# A nanobody on the helix and strand of a thioesterase superfamily protein

The surface covered by the starting nanobody ran along a helix of the target, a thioesterase superfamily protein, and extended onto a neighboring strand and loop. It was largely nonpolar, with scattered polar and acidic side chains. Nothing was measured in a laboratory: the structures were predicted, and each effect was judged from a model's assessment of the interface.

Target sequence: MDNGICEAVVKHDKKYDGIYESFHGGLLMTVADSISAFALLTLAGAEAKITTTDMNIRFLAACRTDVRAVARVIKHGRTLAPVAVDLYDMNNVHVAVAQVNYIILKPFNG

Starting nanobody: DVQLVESGGGLVQPGGSLRLSCAASESISESERIAWYRQGPGEQRELVAVIEGEIITAYADSVKGRFTISRDNAKNMVYLLMSNLRPEDTAVYYCNRFSPEPWGQGTQVTVSS

The predicted pose of the binder on its target:
Amino acid sequence: MDNGICEAVVKHDKKYDGIYESFHGGLLMTVADSISAFALLTLAGAEAKITTTDMNIRFLAACRTDVRAVARVIKHGRTLAPVAVDLYDMNNVHVAVAQVNYIILKPFNG
Amino acid sequence: DVQLVESGGGLVQPGGSLRLSCAASESISESERIAWYRQGPGEQRELVAVIEGEIITAYADSVKGRFTISRDNAKNMVYLLMSNLRPEDTAVYYCNRFSPEPWGQGTQVTVSS
């Protein structure tokens, strides 16, 4: 992770699978929220306080492998920062696309 | 408030390994994000590795493939296993929550022949 980009592989843990033995969609949302936060902190600084304001995700295909998530900060605004996330299975099938929006809070100083 | 205390630093030769420990004063939630940071001489503090739950991890590009973050919930511990250490890994290492929190004292890692 560097320069507003974070790429990670997240292990498929079968205990969280959905009814079709695939990577649960809610967990894919959690991955997107986490990986996008990590990407944003590479630009906002290690001590920045950020909070998710909203997100959306579109599930494109079932994921039955580990997932490779790629987050890219779209815009590091003064207060608002949208982050794009793409999720792939281990066969490079695009399984989900997300956008996660953040608010950047002032550094805590009293 | 959960307090986090770093330990396990030391002097090591290039190519060596160390395991850093981050001891929490109380249980860390599965949803909590714990990170390792480092600050080299004259540098700003930088993010090194992050863990959320048991399955979500990410690494700075400079340490990817050499460092492994993990957690042991039974012991309230987060670890950073550092392998194939290089002189540029010399820094004070800190563990902290992923949002602004007071920094601990850190643990010094020195990689020198």

Residues are numbered sequentially along each chain, not by an antibody numbering scheme.

At the outset, the binder's CDR2 loop lay across target Val10, Leu27, Val31, Ser34 and Phe38, while CDR3 covered Ala37, Leu41 and the stretch from Glu47 to Lys49. Salt bridges joined binder Arg33 to target Asp33 and binder Arg45 to target Glu47. Every replacement was made in the binder, and each trial was compared with the baseline, the best design up to that point.

## CDR2 beside the target's strand

Trial 1 introduced Ile55Tyr in CDR2 and came out level with the baseline in the prediction. Isoleucine had rested against target Val10 and Leu27, whereas tyrosine kept only Val10. Elsewhere, binder Arg33 gained a hydrogen bond to target Ser34, and binder Asp61 formed a backbone hydrogen bond with target Met1. These gains may have offset the loss. The replacement was not kept.

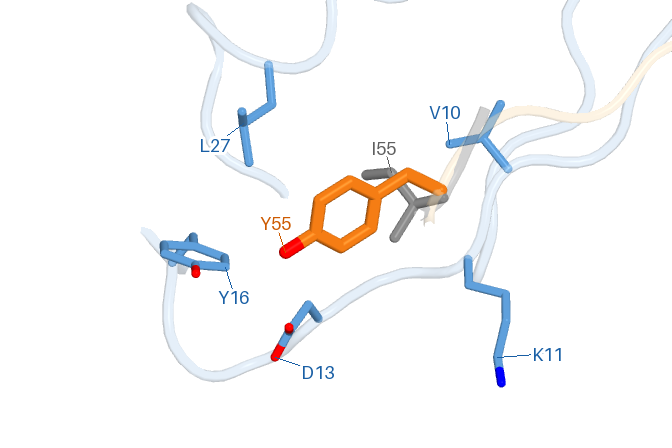
Ile55Tyr is shown near target Val10, Tyr16 and Leu27, with the old side chain in gray, the new one in orange and target residues in blue. In every panel, a dashed line is a polar contact in that particular model; the text follows the consensus of the predictions, so the two can differ.

Ile55His, in trial 2, left the design about as likely to bind, by the model. Histidine gave up the packing against target Val10 and Leu27 and only grazed Val9, Val10 and Lys11. Since a more polar, loosely seated side chain did as well, position 55 probably contributed little in this setting. Isoleucine stayed.

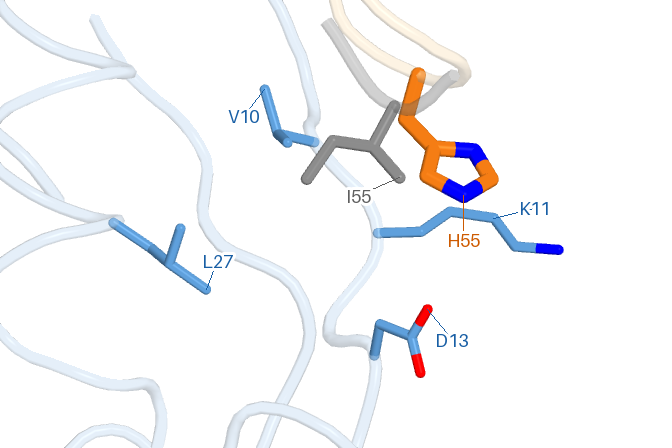
Ile55His is shown with target Val10, Lys11, Asp13 and Leu27.

## The face of the central helix

Trial 3 combined Ser31Ile in CDR1, Glu52Val and Ala58Leu in CDR2, and Phe98Leu in CDR3, and the set was computed to be unfavorable. Position 31 had no lasting contact in either form. Valine could not reproduce the hydrogen bond from Glu52 to target Ser34. Leu58 left target Met1 and reached Ala8 and Ile35 while staying on Phe38, and Leu98 retained Phe38 but lost Ala37 and Leu41. Binder Ile56 also slipped off Ser34 and Phe38. No single replacement could be blamed, and none was retained.

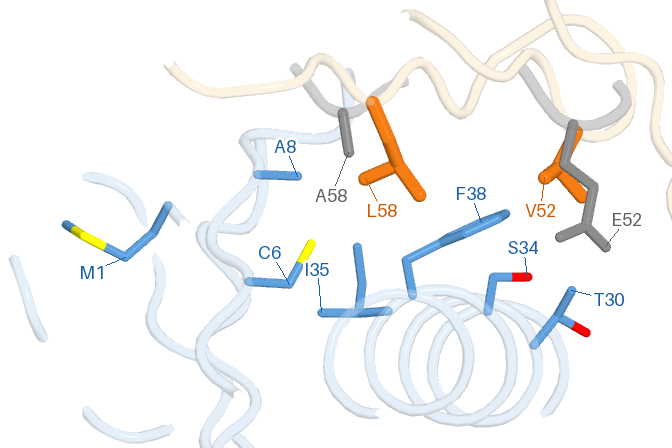
Ala58Leu and Glu52Val are shown with target Ala8, Thr30, Ser34, Ile35 and Phe38.

With Phe98Ile alone, trial 4 came out ahead in the prediction. The phenylalanine ring had spanned target Ala37, Phe38 and Leu41, but isoleucine touched only Leu41, and binder Pro100 lost its contact with target Ala48. A compact branched side chain can suit a leucine surface, yet these reduced contacts did not explain the gain. Ile98 entered the baseline.

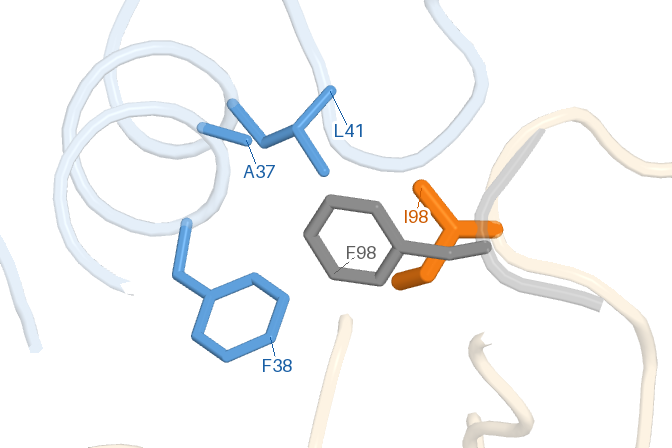
Phe98Ile is shown beside target Ala37, Phe38 and Leu41.

In trial 5, Glu52Phe made the nanobody less likely to bind, by the model. The glutamate's hydrogen bond to target Ser34 gave way to ring packing against Thr30, and binder Ile55 lost target Leu27. A serine hydroxyl within an interface is usually best served by a polar partner, which phenylalanine could not supply. That was a plausible cause, and Glu52 remained.

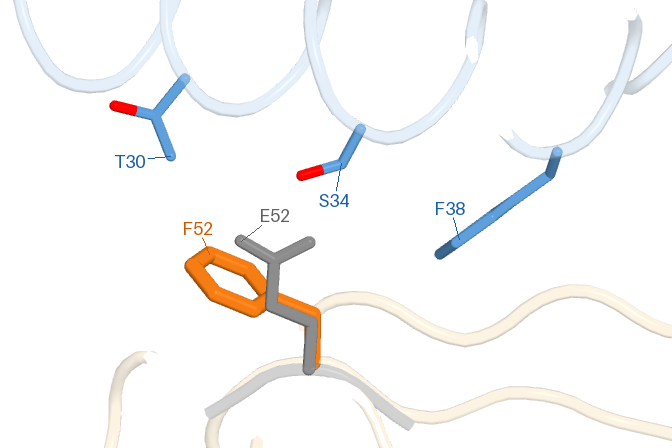
Glu52Phe is shown with target Thr30, Ser34 and Phe38.

Trial 6 brought together Arg33Tyr, Glu52Val, Ala58Gly and Ser99Arg, and it fell far behind in the prediction. The model could not place this nanobody reliably, so no new contacts could be read. The replacements removed the side chains that had paired with target Asp33 and Ser34 and leaned on Phe38, and added a positive charge to CDR3. Their separate effects were unknown, and all were discarded.

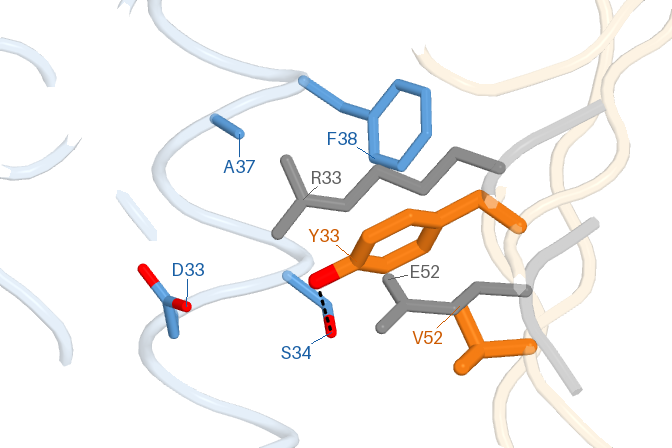
Arg33Tyr and Glu52Val are shown with target Asp33, Ser34, Ala37 and Phe38.

## The turn and flank of CDR2

Gly53Leu, the replacement in trial 7, was computed to be favorable. Glycine had made no persistent contact, whereas leucine lay against the ring of target Tyr16. Its neighbors became engaged too: binder Ile55 reached Tyr16, and binder Glu54 formed a salt bridge with target Lys15, although it also approached the like charge of Asp13. Binder Ile56 lost its contact with target Ser34. The gain probably came from extending the interface onto this aromatic and charged patch. Leu53 was carried forward.

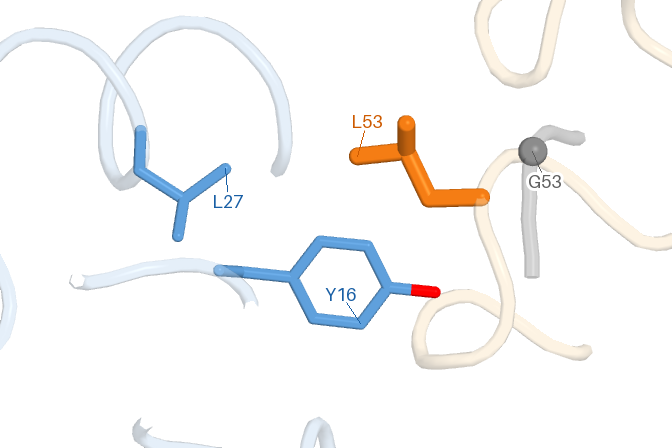
Gly53Leu is shown with target Tyr16 and Leu27.

Trial 8 made the CDR2 replacement Ile56Met, which left the design far less likely to bind, by the model. Isoleucine had sat on target Val10 and Val31. Methionine kept Val31 but moved toward Ser34 and Ile35, while binder Glu54 lost its salt bridge to target Lys15 and binder Ile55 lost Leu27. The short, branched isoleucine may have held the loop in place as a longer, flexible chain could not. The baseline was unchanged.

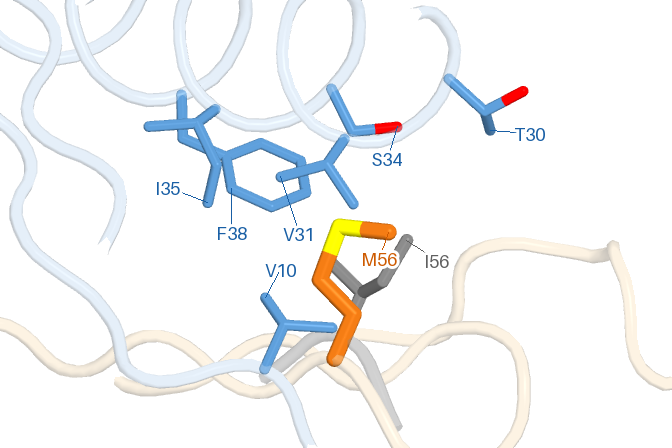
Ile56Met is shown among target Val10, Val31, Ser34 and Ile35.

Ala58Ile followed in trial 9 and was computed to be strongly unfavorable. Isoleucine kept the alanine's contact with target Phe38 and added Met1, and binder Leu47 and Ile98 also gained Phe38. Binder Arg33, however, lost both its salt bridge to target Asp33 and its hydrogen bond to Ser34. With the CDR2 loop as it then stood, the added bulk may have shifted the nanobody on the helix, though the contacts alone did not account for so large a drop. Alanine was left in place.

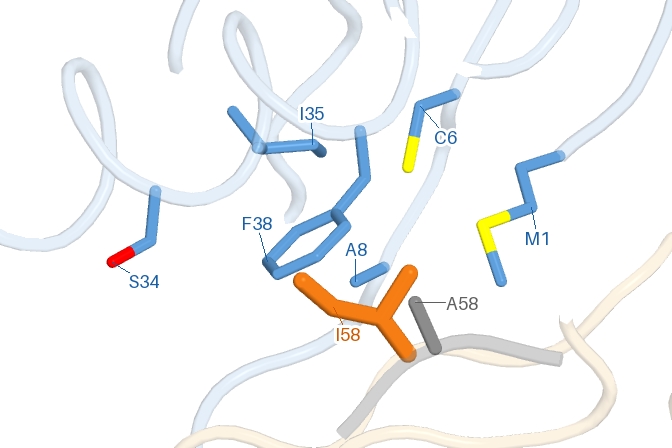
Ala58Ile is shown with target Met1, Ala8, Ile35 and Phe38.

For trial 10 the replacement was Ile55Trp, and it came out behind in the prediction. Tryptophan retained target Val10 and Leu27 and added Val31, but gave up Tyr16. Binder Arg33 also lost its hold on target Ser34. Rings had been tolerated at position 55 before the loop reached Tyr16, so the cost here may have reflected the greater size of the indole or the loss of that newer contact. Tryptophan was not adopted.

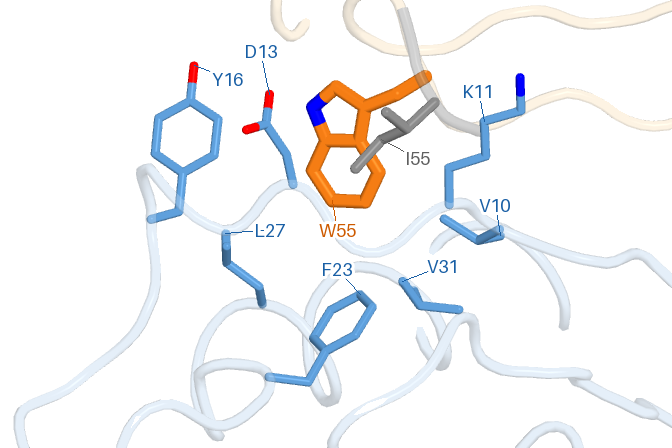
Ile55Trp is shown with target Val10, Tyr16, Leu27 and Val31.

## CDR3 and the CDR2 strands

Trial 11 placed Ser99Asp in CDR3 and was computed to be neutral. Serine had formed a hydrogen bond to the backbone of target Ala48 and touched Lys49. Aspartate kept only the Lys49 contact and made no salt bridge, despite the opposite charges, while binder Ile98 gained target Phe38. The serine's hydrogen bond thus appeared dispensable, but the acid offered no advantage, and Ser99 stayed.

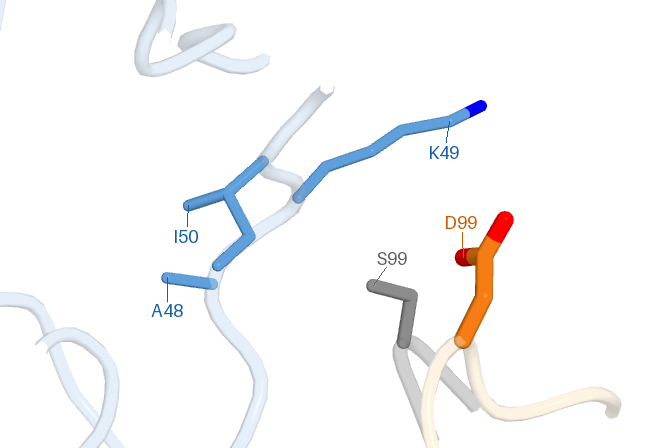
Ser99Asp is shown beside target Ala48, Lys49 and Ile50.

Ile55Leu, Ile56Thr, Ala58Tyr and Ser99Glu together made up trial 12, which was far less likely to bind, by the model. No dependable arrangement of the complex emerged. Threonine added a hydroxyl where isoleucine had met target Val10 and Val31, and tyrosine put a large ring where alanine had met Phe38. Either could have disturbed the fit, but neither could be separated from the changes at 55 and 99. The set was dropped.

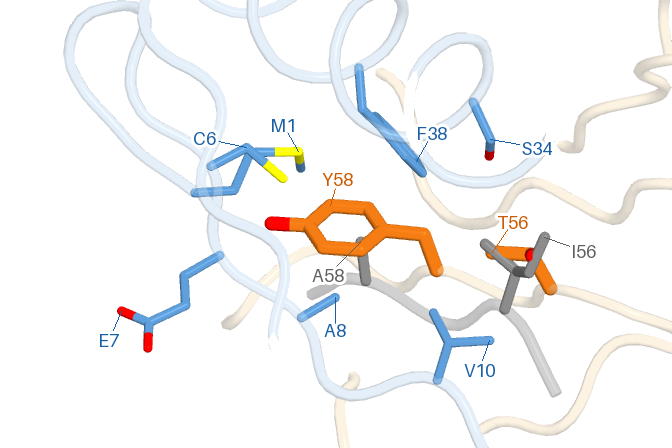
Ala58Tyr and Ile56Thr are shown with target Ala8, Val10, Ser34 and Phe38.

In trial 13, Glu52His came out even with the baseline in the prediction. Histidine preserved the hydrogen bond to target Ser34. Set against the result for phenylalanine, this suggested that hydrogen bonding mattered more at position 52 than negative charge. Binder Arg33 lost its links to target Asp33 and Ser34 without evident cost, so those links were apparently not essential. The baseline kept glutamate.

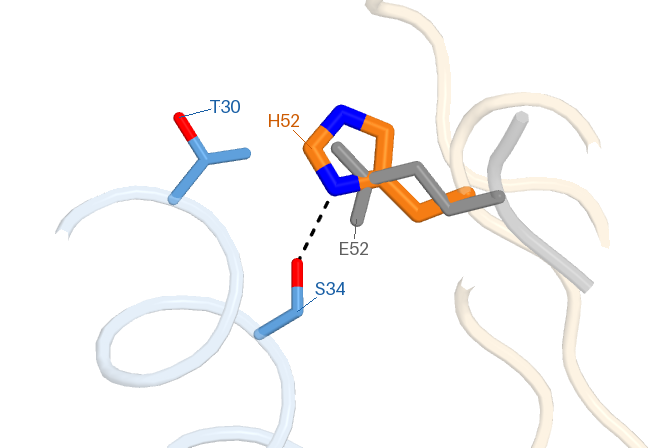
Glu52His is shown with target Thr30 and Ser34.

## CDR2 between Tyr16 and the helix

Leu53Trp, in trial 14, was computed to be unfavorable. Leucine had covered target Tyr16, whereas tryptophan lay against Thr30 instead, and binder Arg33 lost its contacts with target Ser34. Glycine and tryptophan had both missed Tyr16 and both fared worse than leucine, which suggested that a medium-sized aliphatic side chain best reached that ring. Leu53 was retained.

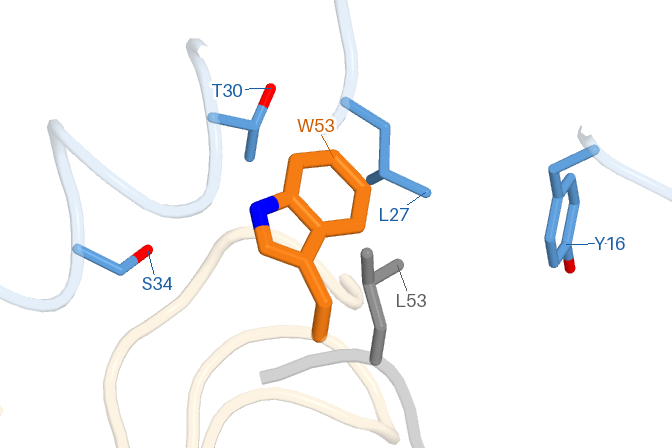
Leu53Trp is shown with target Tyr16, Leu27, Thr30 and Ser34.

Trial 15 joined Glu54Asp, Ile55Val, Ala58Ile and Ile98Phe, and the resulting design was more likely to bind, by the model. Asp54 kept the salt bridge to target Lys15, still near Asp13, and added a hydrogen bond to Tyr16. Val55 left target Val10 and Leu27 to rest on Asp13 and Tyr16. Ile58 now nestled among target Ala8, Ser34, Ile35 and Phe38, and the restored Phe98 covered Ala37 and Leu41. Binder Leu47 gained target Phe38 and Leu41, while binder Arg33 lost its salt bridge.

Ala58Ile alone had been strongly unfavorable in the prediction, and Ile98Phe undid an earlier gain, so the replacements evidently depended on their surroundings. The shorter side chains at 54 and 55 may have let the loop settle in a way that accommodated Ile58, but no variant isolated this. The whole set became the baseline.

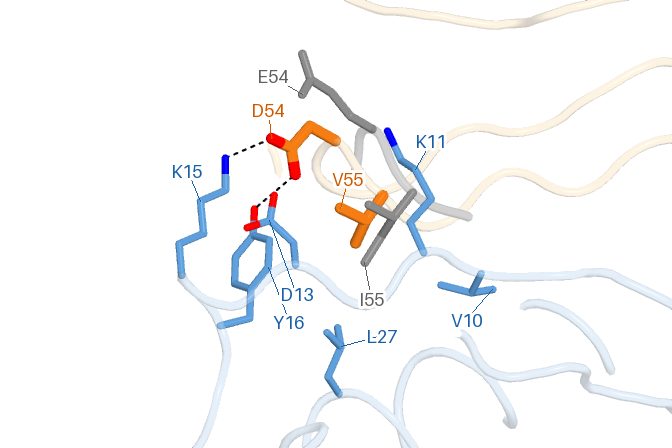
Ile55Val and Glu54Asp are shown with target Val10, Asp13, Lys15, Tyr16 and Leu27.

Trial 16 applied Ile56Met to this baseline, and it came out far behind in the prediction. Isoleucine had lain on target Thr30 and Val31, and methionine abandoned both for Val10. Binder Val55 gained a backbone hydrogen bond to target Lys11 but lost Asp13 and Tyr16, and binder Asp54 lost its hydrogen bond to Tyr16. As in trial 8, methionine loosened the neighboring contacts, supporting the inference that isoleucine positioned the loop. Ile56 was kept.

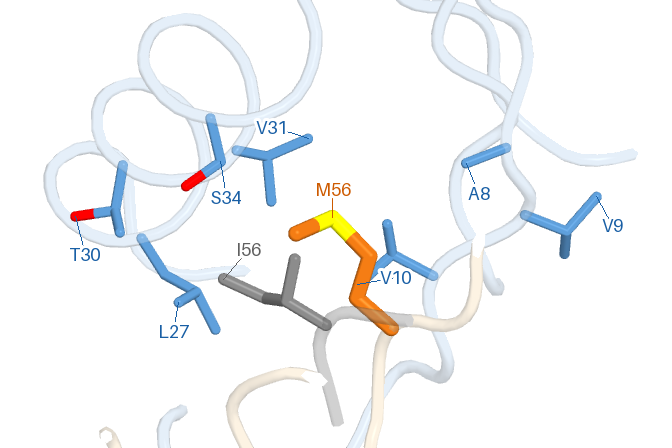
Ile56Met is shown with target Val10, Leu27, Thr30 and Val31.

## The interface as a whole

The best design was that of trial 15, which came out far ahead of the start in the prediction and had a confidently modelled interface. It differed from the starting nanobody by Gly53Leu, Glu54Asp, Ile55Val and Ala58Ile.

Final nanobody: DVQLVESGGGLVQPGGSLRLSCAASESISESERIAWYRQGPGEQRELVAVIELDVITIYADSVKGRFTISRDNAKNMVYLLMSNLRPEDTAVYYCNRFSPEPWGQGTQVTVSS

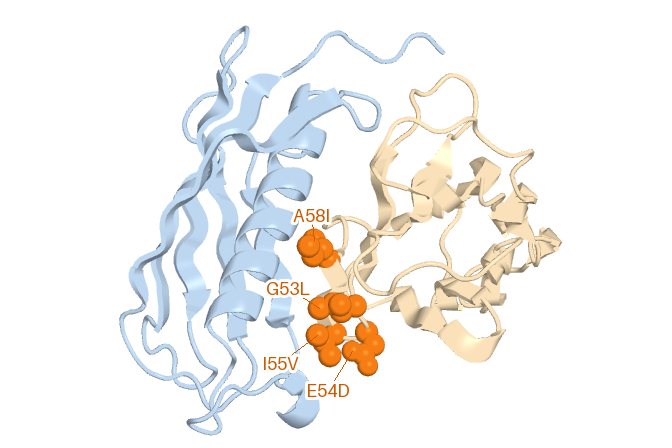
The whole final complex is shown with the target in pale blue, the binder in pale orange and the side chains that differ from the start as orange spheres.

The predictions favored an interface carried mainly by CDR2, with branched nonpolar side chains on the helix and hydrogen bonding to its serine. On the binder, this meant isoleucine at 56 against target Thr30 and Val31, and glutamate or histidine at 52 facing Ser34. They also favored reaching target Lys15 and Tyr16 through leucine at 53, an acid at 54 and a compact nonpolar residue at 55, although Leu53 itself made no steady contact in the final complex.

Target Ala37, Phe38 and Leu41 were served by nonpolar side chains at binder positions 47, 50, 58 and 98, with isoleucine at 58 and phenylalanine at 98 preferred only as part of the combination that shortened 54 and 55. At the rim, framework Tyr37, Arg45, Lys64 and Trp103 met target Ala46, Glu47 and the Glu7 backbone, but their importance went untested. The predictions weighed against methionine at 56, tryptophan at 53 or 55, a nonpolar ring at 52, and isoleucine at 58 introduced on its own.